Client: What surface of the target does this binder cover?

Consultant: A mostly helical face of a UspA domain protein from Methanosarcinales, with aromatic side chains in the middle and greasy loops and charged residues around them. The minibinder lays two helices across it. All structures and binding effects here come from computation rather than measurement.

Client: Here is the target: MVYNTILITTDGSENARKAVQKGIELARACGSKVYALYVMEMNPVGITREAIHRDWKTAMQVSLPEHISPAQWREFAKIADENWKIERKKHLEEKAENILSYVEELGKNKDVNVEKVHIEGKPANEILDFASDKKVDLIVMGTLGMGSDGTFRLGRVAERVIHNAGCDVMSVR

And the starting binder, our first baseline: PPPGEKLTLKELLQIFYEIEKEFIREAEAALDRAARTEDKAEALRRIAEANEKGQRKLRAAGKRLQ

Folding the sequences together gives this model.
Amino acid sequence: MVYNTILITTDGSENARKAVQKGIELARACGSKVYALYVMEMNPVGITREAIHRDWKTAMQVSLPEHISPAQWREFAKIADENWKIERKKHLEEKAENILSYVEELGKNKDVNVEKVHIEGKPANEILDFASDKKVDLIVMGTLGMGSDGTFRLGRVAERVIHNAGCDVMSVR
Amino acid sequence: PPPGEKLTLKELLQIFYEIEKEFIREAEAALDRAARTEDKAEALRRIAEANEKGQRKLRAAGKRLQ
């Protein structure tokens, strides 16, 4: 079996680590180019930054002295929004580096070249789009592991990727 | 500044920023757990709790702006 370009996806979980290990071994055996992808999921439970900041600004505004002008309040809100963007970017980059460095180090130990990639978005969409754009011929990913009834269950991301991918998918248990 | 002391608007902004950092860490931890368990409702509860905590801290901090 020959794969030229392998996409290994990971969320940093233990199940994803198993998928990473098997994907790297397969890439070593095939001499494959490897992309390691981390997708930071946006709004996975339907809560947005804007909604959170609205709640917080409202809570604080109720307590503010009345001498704070509308212009001062608007400037405060603008700076707060800018700070959120900066802090989220820092958090994303730090998390991505922590997760993806494991994959890169494992690749180095086995003479597999790994290109690290992180994207903010919906996991299945970003995985599928990246695989298509880079003409990936194998996607390696984990499952959600053990279900509540003691059986292994296919996670929603893995299910959608398997259903829609234009290439082979290896779902590691 | 220490709890109970009066705040400038700039100090309030810094407190807001620190609360944002804490919220982001807590929300991301809840989301990581939910991804492994597919328990969306638990993640929502934990994020709502983190949001309520942020609101309480900011309400208290806003009272110190004088």
């Amino acid at each position: 079996m020959v794969y030229n370009t392998i996409l290994i996806t990971t969320d940093g979980s233990e199940n994803a680590r198993k998928a990473v290990q098997k994907g790297i071994e397969l890439a070593r055996a095939c001499g494959s180019k490897v992309y390691a992808l981390y997708v930071m999921e946006m709004n996975p439970v339907g809560i947005t930054r804007e909604a959170i900041h609205r709640d917080w600004k409202t809570a604080m505004q109720v307590s503010l002295p009345e001498h704070i002008s509308p212009a001062q309040w608007r400037e405060f809100a603008k700076i707060a929004d800018e700070n959120w963007k900066i802090e989220r970017k820092k958090h994303l980059e730090e998390k991505a580096e922590n997760i993806l460095s494991y994959v890169e180090e494992l690749g180095k130990n086995k003479d597999v070249n790994v290109e690290k990639v992180h994207i903010e978005g919906k996991p299945a969409n970003e995985i599928l789009d990246f695989a298509s754009d880079k003409k990936v011929d194998l996607i390696v990913m984990g499952t959600l592991g053990m279900g509540s009834d003691g059986t292994f269950r296919l996670g929603r991301v893995a299910e959608r990727v398997i259903h829609n991918a234009g290439c082979d998918v290896m779902s590691v248990r | 500044p220490p709890p109970g002391e009066k705040l400038t608007l700039k100090e309030l902004l810094q407190i807001f920023y620190e609360i944002e950092k804490e919220f982001i860490r807590e929300a991301e931890a809840a989301l990581d757990r939910a991804a492994r368990t597919e328990d969306k409702a638990e993640a929502l509860r934990r994020i709502a709790e983190a949001n309520e905590k942020g609101q309480r801290k900011l309400r208290a901090a806003g009272k110190r702006l004088q």

What happens with methionine in place of the binder's Leu12 and tryptophan in place of Lys40?

Consultant: Leu12 rests on the target's Met60 and Phe76, and Lys40 on its Val45. Predicted affinity falls. Trp40 reaches the target's Asn43, Val45 and Ile47, but Met12 only grazes Leu64 and the binder shifts. Lost packing may outweigh the gain.

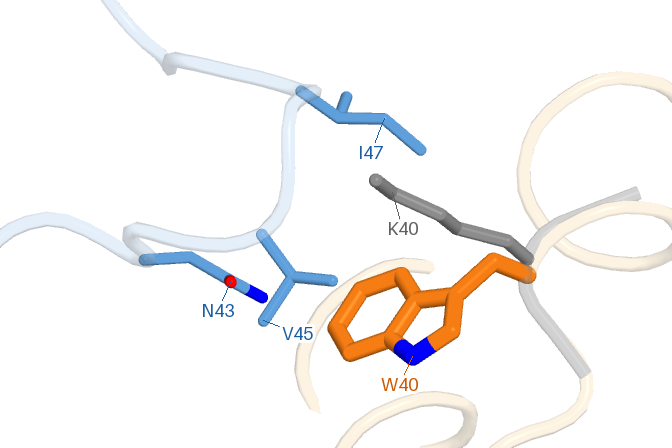
Tryptophan in place of Lys40 near Asn43, Val45 and Ile47, with the old binder overlaid on the new pose (old side chain gray, new orange, target residues blue). The close-ups each come from a single predicted structure, whose polar contacts are dashed; the text counts only contacts that most of the models share.

Client: And aspartate in place of Gly54, with asparagine in place of Leu58?

Consultant: Both are on the second helix, where Gly54 brushes the target's Trp56 and Leu58 covers Trp56 and Met60. Predicted affinity is far lower. The variant cannot be placed reliably, so its contacts are unknown, but polar groups probably suit this greasy patch poorly.

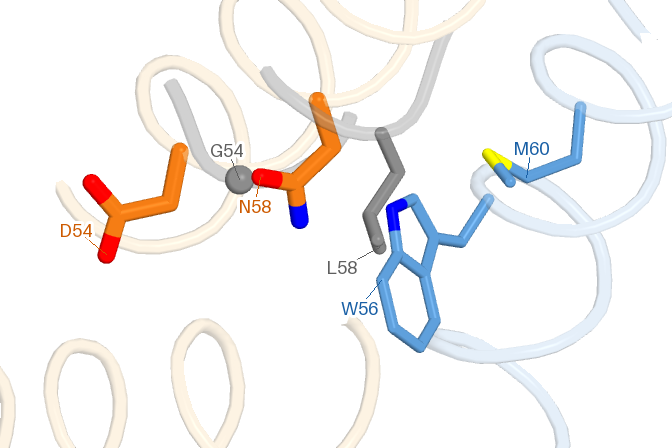
Asparagine in place of Leu58 and aspartate in place of Gly54, with target Trp56 and Met60.

Client: What about leucine in place of Tyr17 and glycine in place of Glu38?

Consultant: Tyr17 touches the target's Asn83 and hydrogen-bonds to Glu87, while Glu38, in the binder's loop, hardly reaches target Leu144. Predicted affinity rises, making this the baseline. Leu17 settles against the target's Ile79, Ala80 and Asn83, binder Glu20 gains a hydrogen bond to Asn83, and Gly38 has no lasting contact. Leucine may fit that helix better, though either swap could contribute.

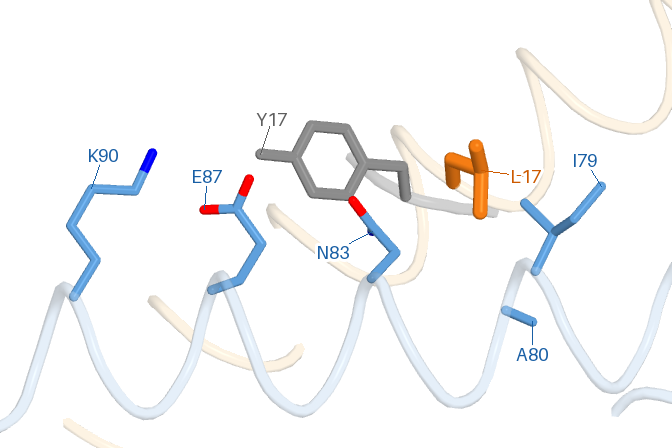
Leucine in place of Tyr17, with target Ile79, Ala80, Asn83 and Glu87.

Client: Glutamine in place of Glu28, and lysine in place of Gln55?

Consultant: Glu28 forms a salt bridge with the target's Arg88 and touches His91; Gln55 lies on its Asp55 and Ala59. Predicted affinity is about level, so the baseline stays. Lys55 adds target Trp56, and Gln28 hydrogen-bonds to Arg88, perhaps standing in for the salt bridge.

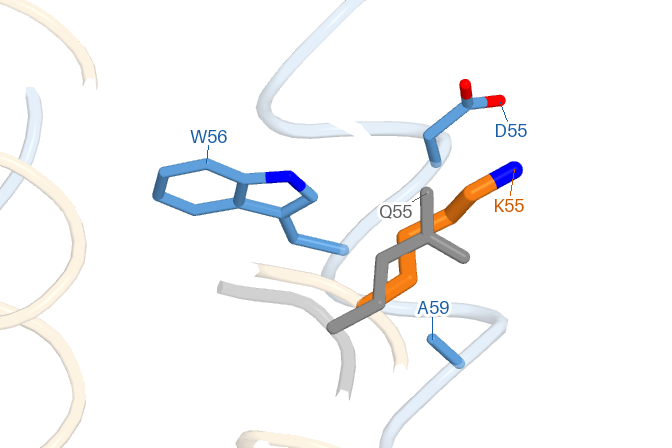
Lysine in place of Gln55, with target Asp55, Trp56 and Ala59.

Client: How about isoleucine in place of Leu13 and asparagine in place of Asp32?

Consultant: Leu13 meets the target's Phe76 and Ile79, and Asp32 pairs with its Lys95. The swaps are predicted to be tolerated, but are not kept. Ile13 retains Phe76 and Asn32 hydrogen-bonds to Lys95, which apparently suffices.

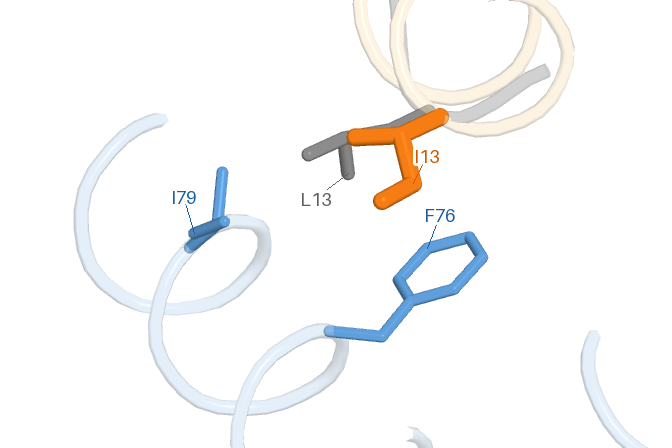
Isoleucine in place of Leu13, with target Phe76 and Ile79.

Client: Phenylalanine in place of Leu9, with methionine in place of Gln55?

Consultant: Leu9 now touches the target's Ile68 and Gln72, and Gln55 its Asp55 and Ala59. Predicted affinity hardly moves, and the baseline stands. Met55 keeps the same partners, while Phe9 adds target Trp73 and Phe76. The contacts don't explain why that brings no gain.

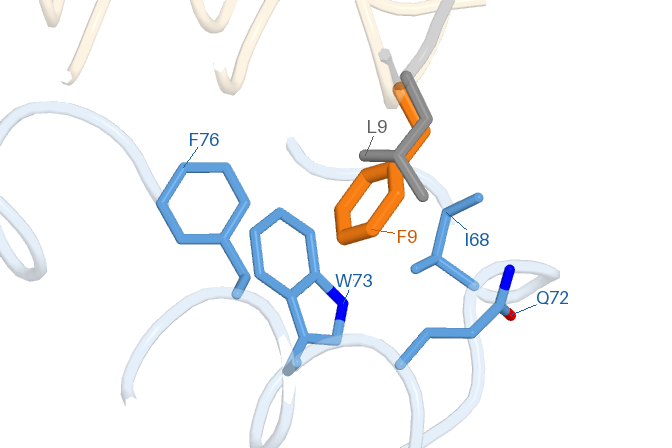
Phenylalanine in place of Leu9, with target Ile68, Gln72, Trp73 and Phe76.

Client: What of histidine in place of Phe16 and proline in place of Arg59?

Consultant: Phe16 sits among the target's His53, Trp56, Met60, Phe76 and Ala80; Arg59 contacts its Ala59 and Ser63. This variant is expected to be a much weaker binder. His16 loses His53 and Ala80, Pro59 makes no steady contact, and the binder moves. A polar ring in a greasy site could be responsible, as could proline disrupting the second helix.

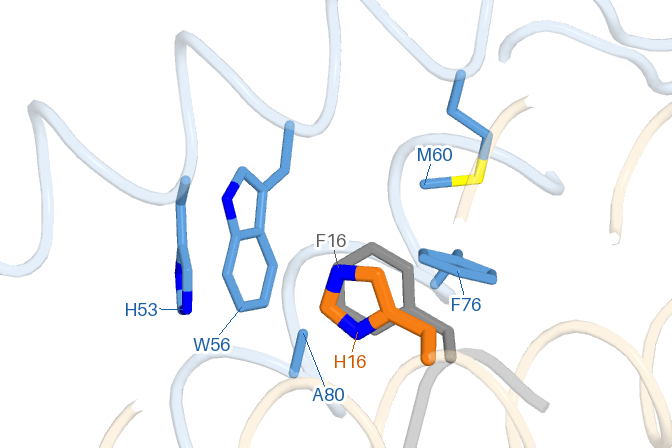
Histidine in place of Phe16, with target His53, Trp56, Met60, Phe76 and Ala80.

Client: And tyrosine in place of Glu20, with tryptophan in place of Leu44?

Consultant: Glu20 lies against the target's Trp56 and hydrogen-bonds to His53, Asn83 and the Trp84 backbone. Leu44 touches target Val45 and Ile47. The pair is predicted to be advantageous and joins the baseline. In a shifted pose, Tyr20 keeps the His53 bond and lies against both tryptophans, Trp44 covers target Ile47 and Ile52, and binder Glu28 gains a salt bridge to Arg49. Either larger ring may improve the fit.

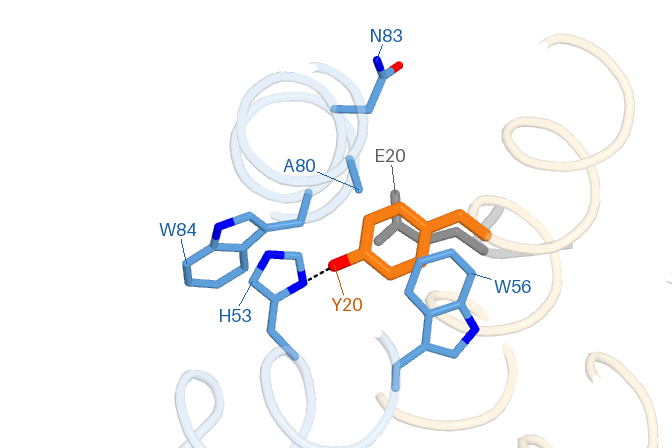
Tyrosine in place of Glu20, with target His53, Trp56, Asn83 and Trp84.

Client: What about glutamate back in place of Tyr20, and isoleucine in place of Asn51?

Consultant: Tyr20 touches the target's His53, Trp56, Asn83 and Trp84, and Asn51 only Trp56. Predicted affinity is higher, and both swaps carry forward. Glu20 hydrogen-bonds to Trp56, Asn83 and the Trp84 backbone, while Ile51 leans on target Asp55 and Trp56. A greasier neighbor for Trp56 plausibly helps, but so might those bonds.

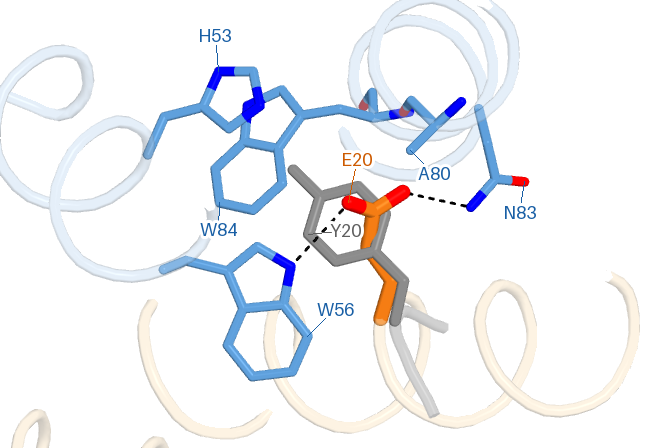
Glutamate in place of Tyr20, with target His53, Trp56, Asn83 and Trp84.

Client: Aspartate in place of Leu31, and glutamate in place of Gln55?

Consultant: Leu31 nestles among the target's Pro44, Ile47, Arg49 and Ile52. Gln55 now touches its Met60 and hydrogen-bonds to Ser63 and the Ala59 backbone. The swaps are predicted to be damaging. Asp31 forms a salt bridge with Arg49 but loses both isoleucines, and Glu55 merely touches Ala59. The charge pair seems poor compensation for the lost packing and bonds.

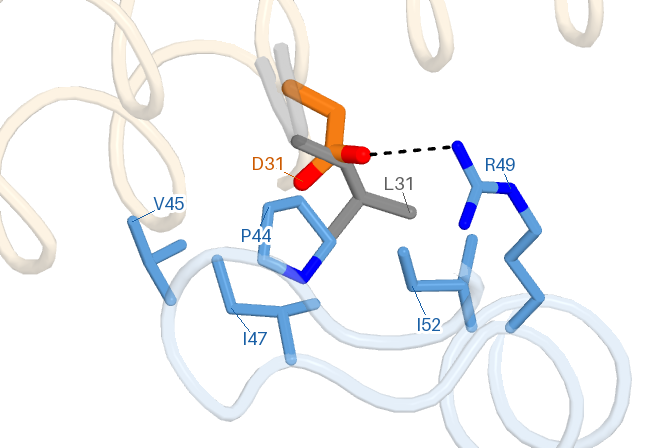
Aspartate in place of Leu31, with target Pro44, Ile47, Arg49 and Ile52.

Client: How does phenylalanine in place of Leu13 fare, with methionine in place of Trp44?

Consultant: Leu13 contacts the target's Phe76 and Ile79, and Trp44 its Ile47, Ala51 and Ile52. Predicted affinity is much the same, so neither swap is kept. Phe13 holds both partners and Met44 only Ile47, suggesting some latitude among hydrophobic side chains.

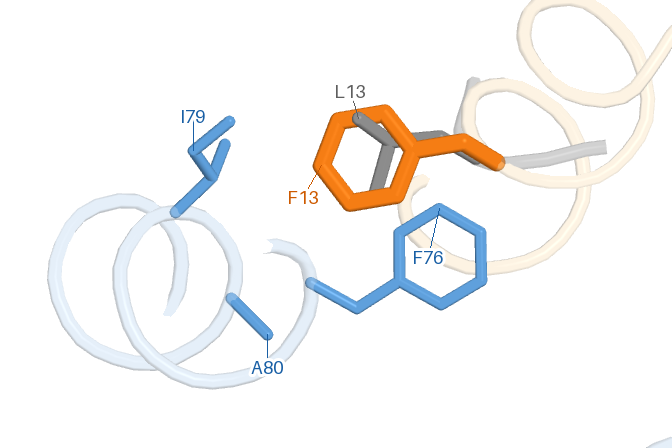
Phenylalanine in place of Leu13, with target Phe76, Ile79 and Ala80.

Client: And isoleucine in place of both Glu20 and Phe23?

Consultant: Glu20 bonds to the target's Trp56, Asn83 and Trp84, while Phe23 presses against its Ile52, Trp56 and Trp84. This variant is expected to be a weaker binder. Both isoleucines touch only target Trp56 and Met60. Short, branched side chains probably cannot span the two tryptophans.

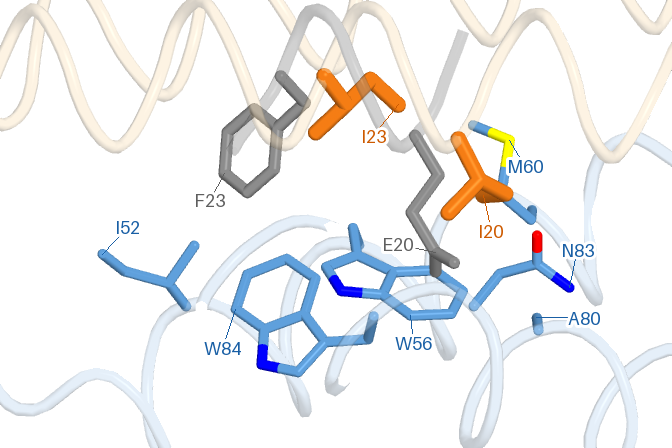
Isoleucine in place of Glu20 and Phe23, with target Ile52, Trp56, Met60 and Trp84.

Client: Glutamine in place of Glu20, with glycine in place of Ala34?

Consultant: Glu20 has those same bonds, and Ala34 touches the target's Val45. Predicted affinity holds about steady, and the baseline stays. Gly34 only skims Val45, but Gln20 still contacts both tryptophans and bonds to target Asn83 and the Ala80 backbone, so the charge looks dispensable.

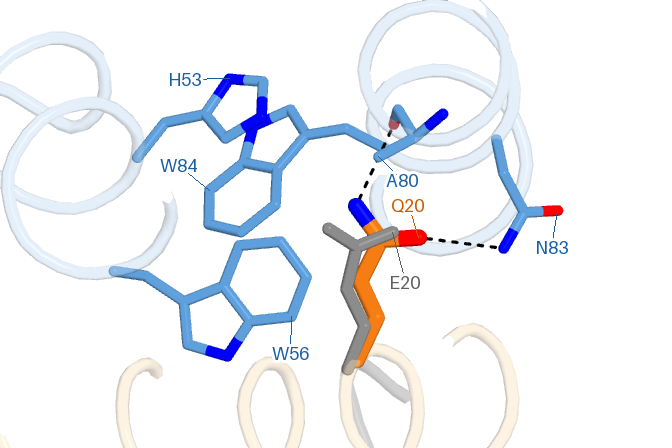
Glutamine in place of Glu20, with target Trp56, Ala80, Asn83 and Trp84.

Client: What about methionine in place of Glu20 and tyrosine in place of Phe23?

Consultant: Both old residues span the target's Trp56 and Trp84. The pair is predicted to be tolerated, without displacing the baseline. Both new residues keep that span, and Tyr23 hydrogen-bonds to the backbone of target Ile52. Reach may matter more than hydrogen bonding at position 20, unless tyrosine is compensating.

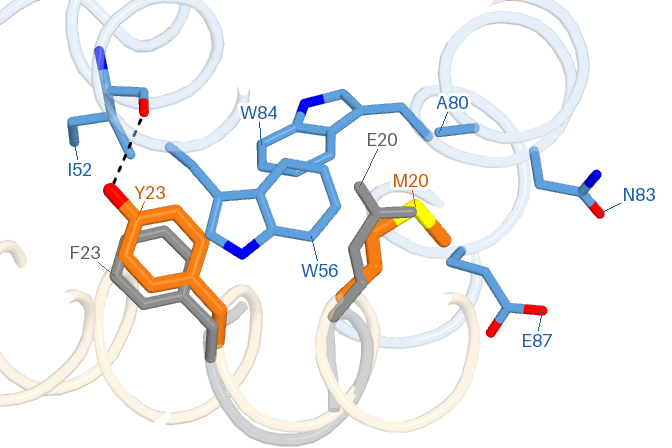
Methionine in place of Glu20 and tyrosine in place of Phe23, with target Ile52, Trp56 and Trp84.

Client: Tryptophan in place of both Ile24 and Glu28?

Consultant: Ile24 rests on the target's Trp84 and Arg88; Glu28 pairs with its Arg49 and Arg88 and touches His91. Predicted affinity is lower. Trp24 meets target Ile52, His53 and Trp84, and Trp28 lies on Trp84, Arg88 and His91 without salt bridges. Binder Leu17 and Glu20 lose their bonds to Asn83, so the bulk may unsettle the first helix.

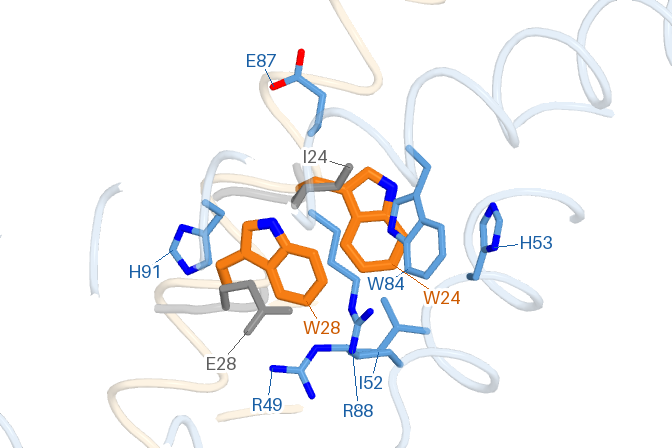
Tryptophan in place of Glu28 and Ile24, with target Arg49, Trp84, Arg88 and His91.

Client: And phenylalanine in place of Leu12, with histidine in place of Gly54?

Consultant: Leu12 touches the target's Phe76, and Gly54 scarcely reaches its Trp56 and Met60. Predicted affinity is essentially unchanged, as is the baseline. Phe12 moves to target Leu64, Pro65 and Ile68, perhaps trading one greasy contact for another, and His54 finds room against Trp56.

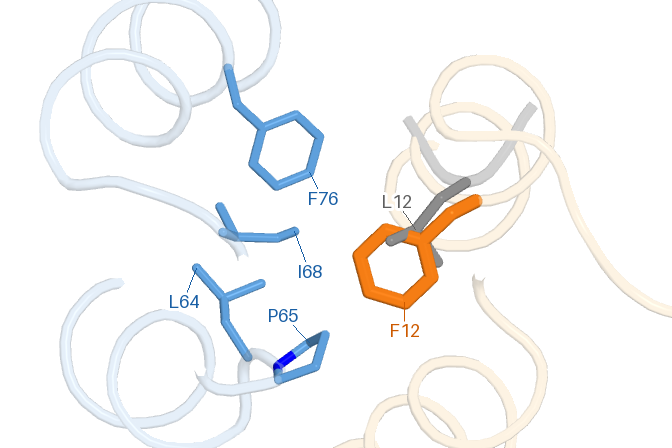
Phenylalanine in place of Leu12, with target Leu64, Pro65, Ile68 and Phe76.

Client: Which variant comes out best overall?

Consultant: The one carrying Leu17, Gly38, Trp44 and Ile51, with Glu20 restored. Its predicted affinity is far higher than the starting binder's, and its interface is modelled with confidence.

Its sequence is: PPPGEKLTLKELLQIFLEIEKEFIREAEAALDRAARTGDKAEAWRRIAEAIEKGQRKLRAAGKRLQ

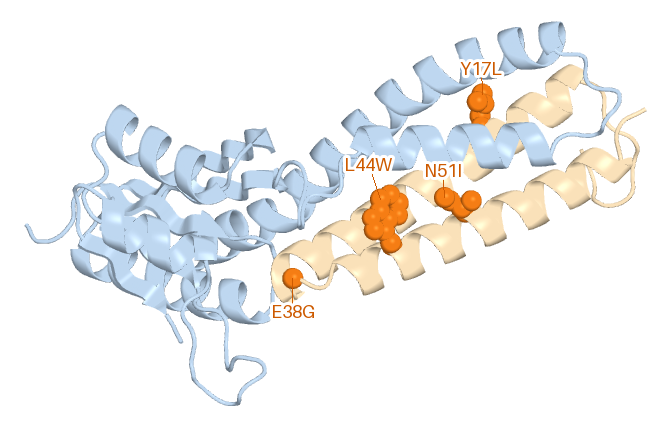
The whole final complex, target pale blue and binder pale orange, with side chains that differ from the start as orange spheres.

Client: So what does this target want from a binder?

Consultant: The predictions favor a hydrophobic stripe along the binder's first helix: Phe16 against the target's Met60 and Phe76, Leu17 against its Ile79 and Ala80, and Leu31 against its Ile47 and Ile52. Spanning the target's Trp56 and Trp84, they favor a long side chain at position 20, such as glutamate, glutamine or methionine, and an aromatic ring at 23. On the second helix, they favor hydrophobic residues at 44, 51 and 58. Polar residues at 28 and 32 suit the target's basic edge.

They disfavor charged or polar replacements at 16, 31 and 58, proline within a helix, isoleucines at 20 and 23, and tryptophans at 24 and 28. Since the swaps come in pairs, each single-position preference remains an inference.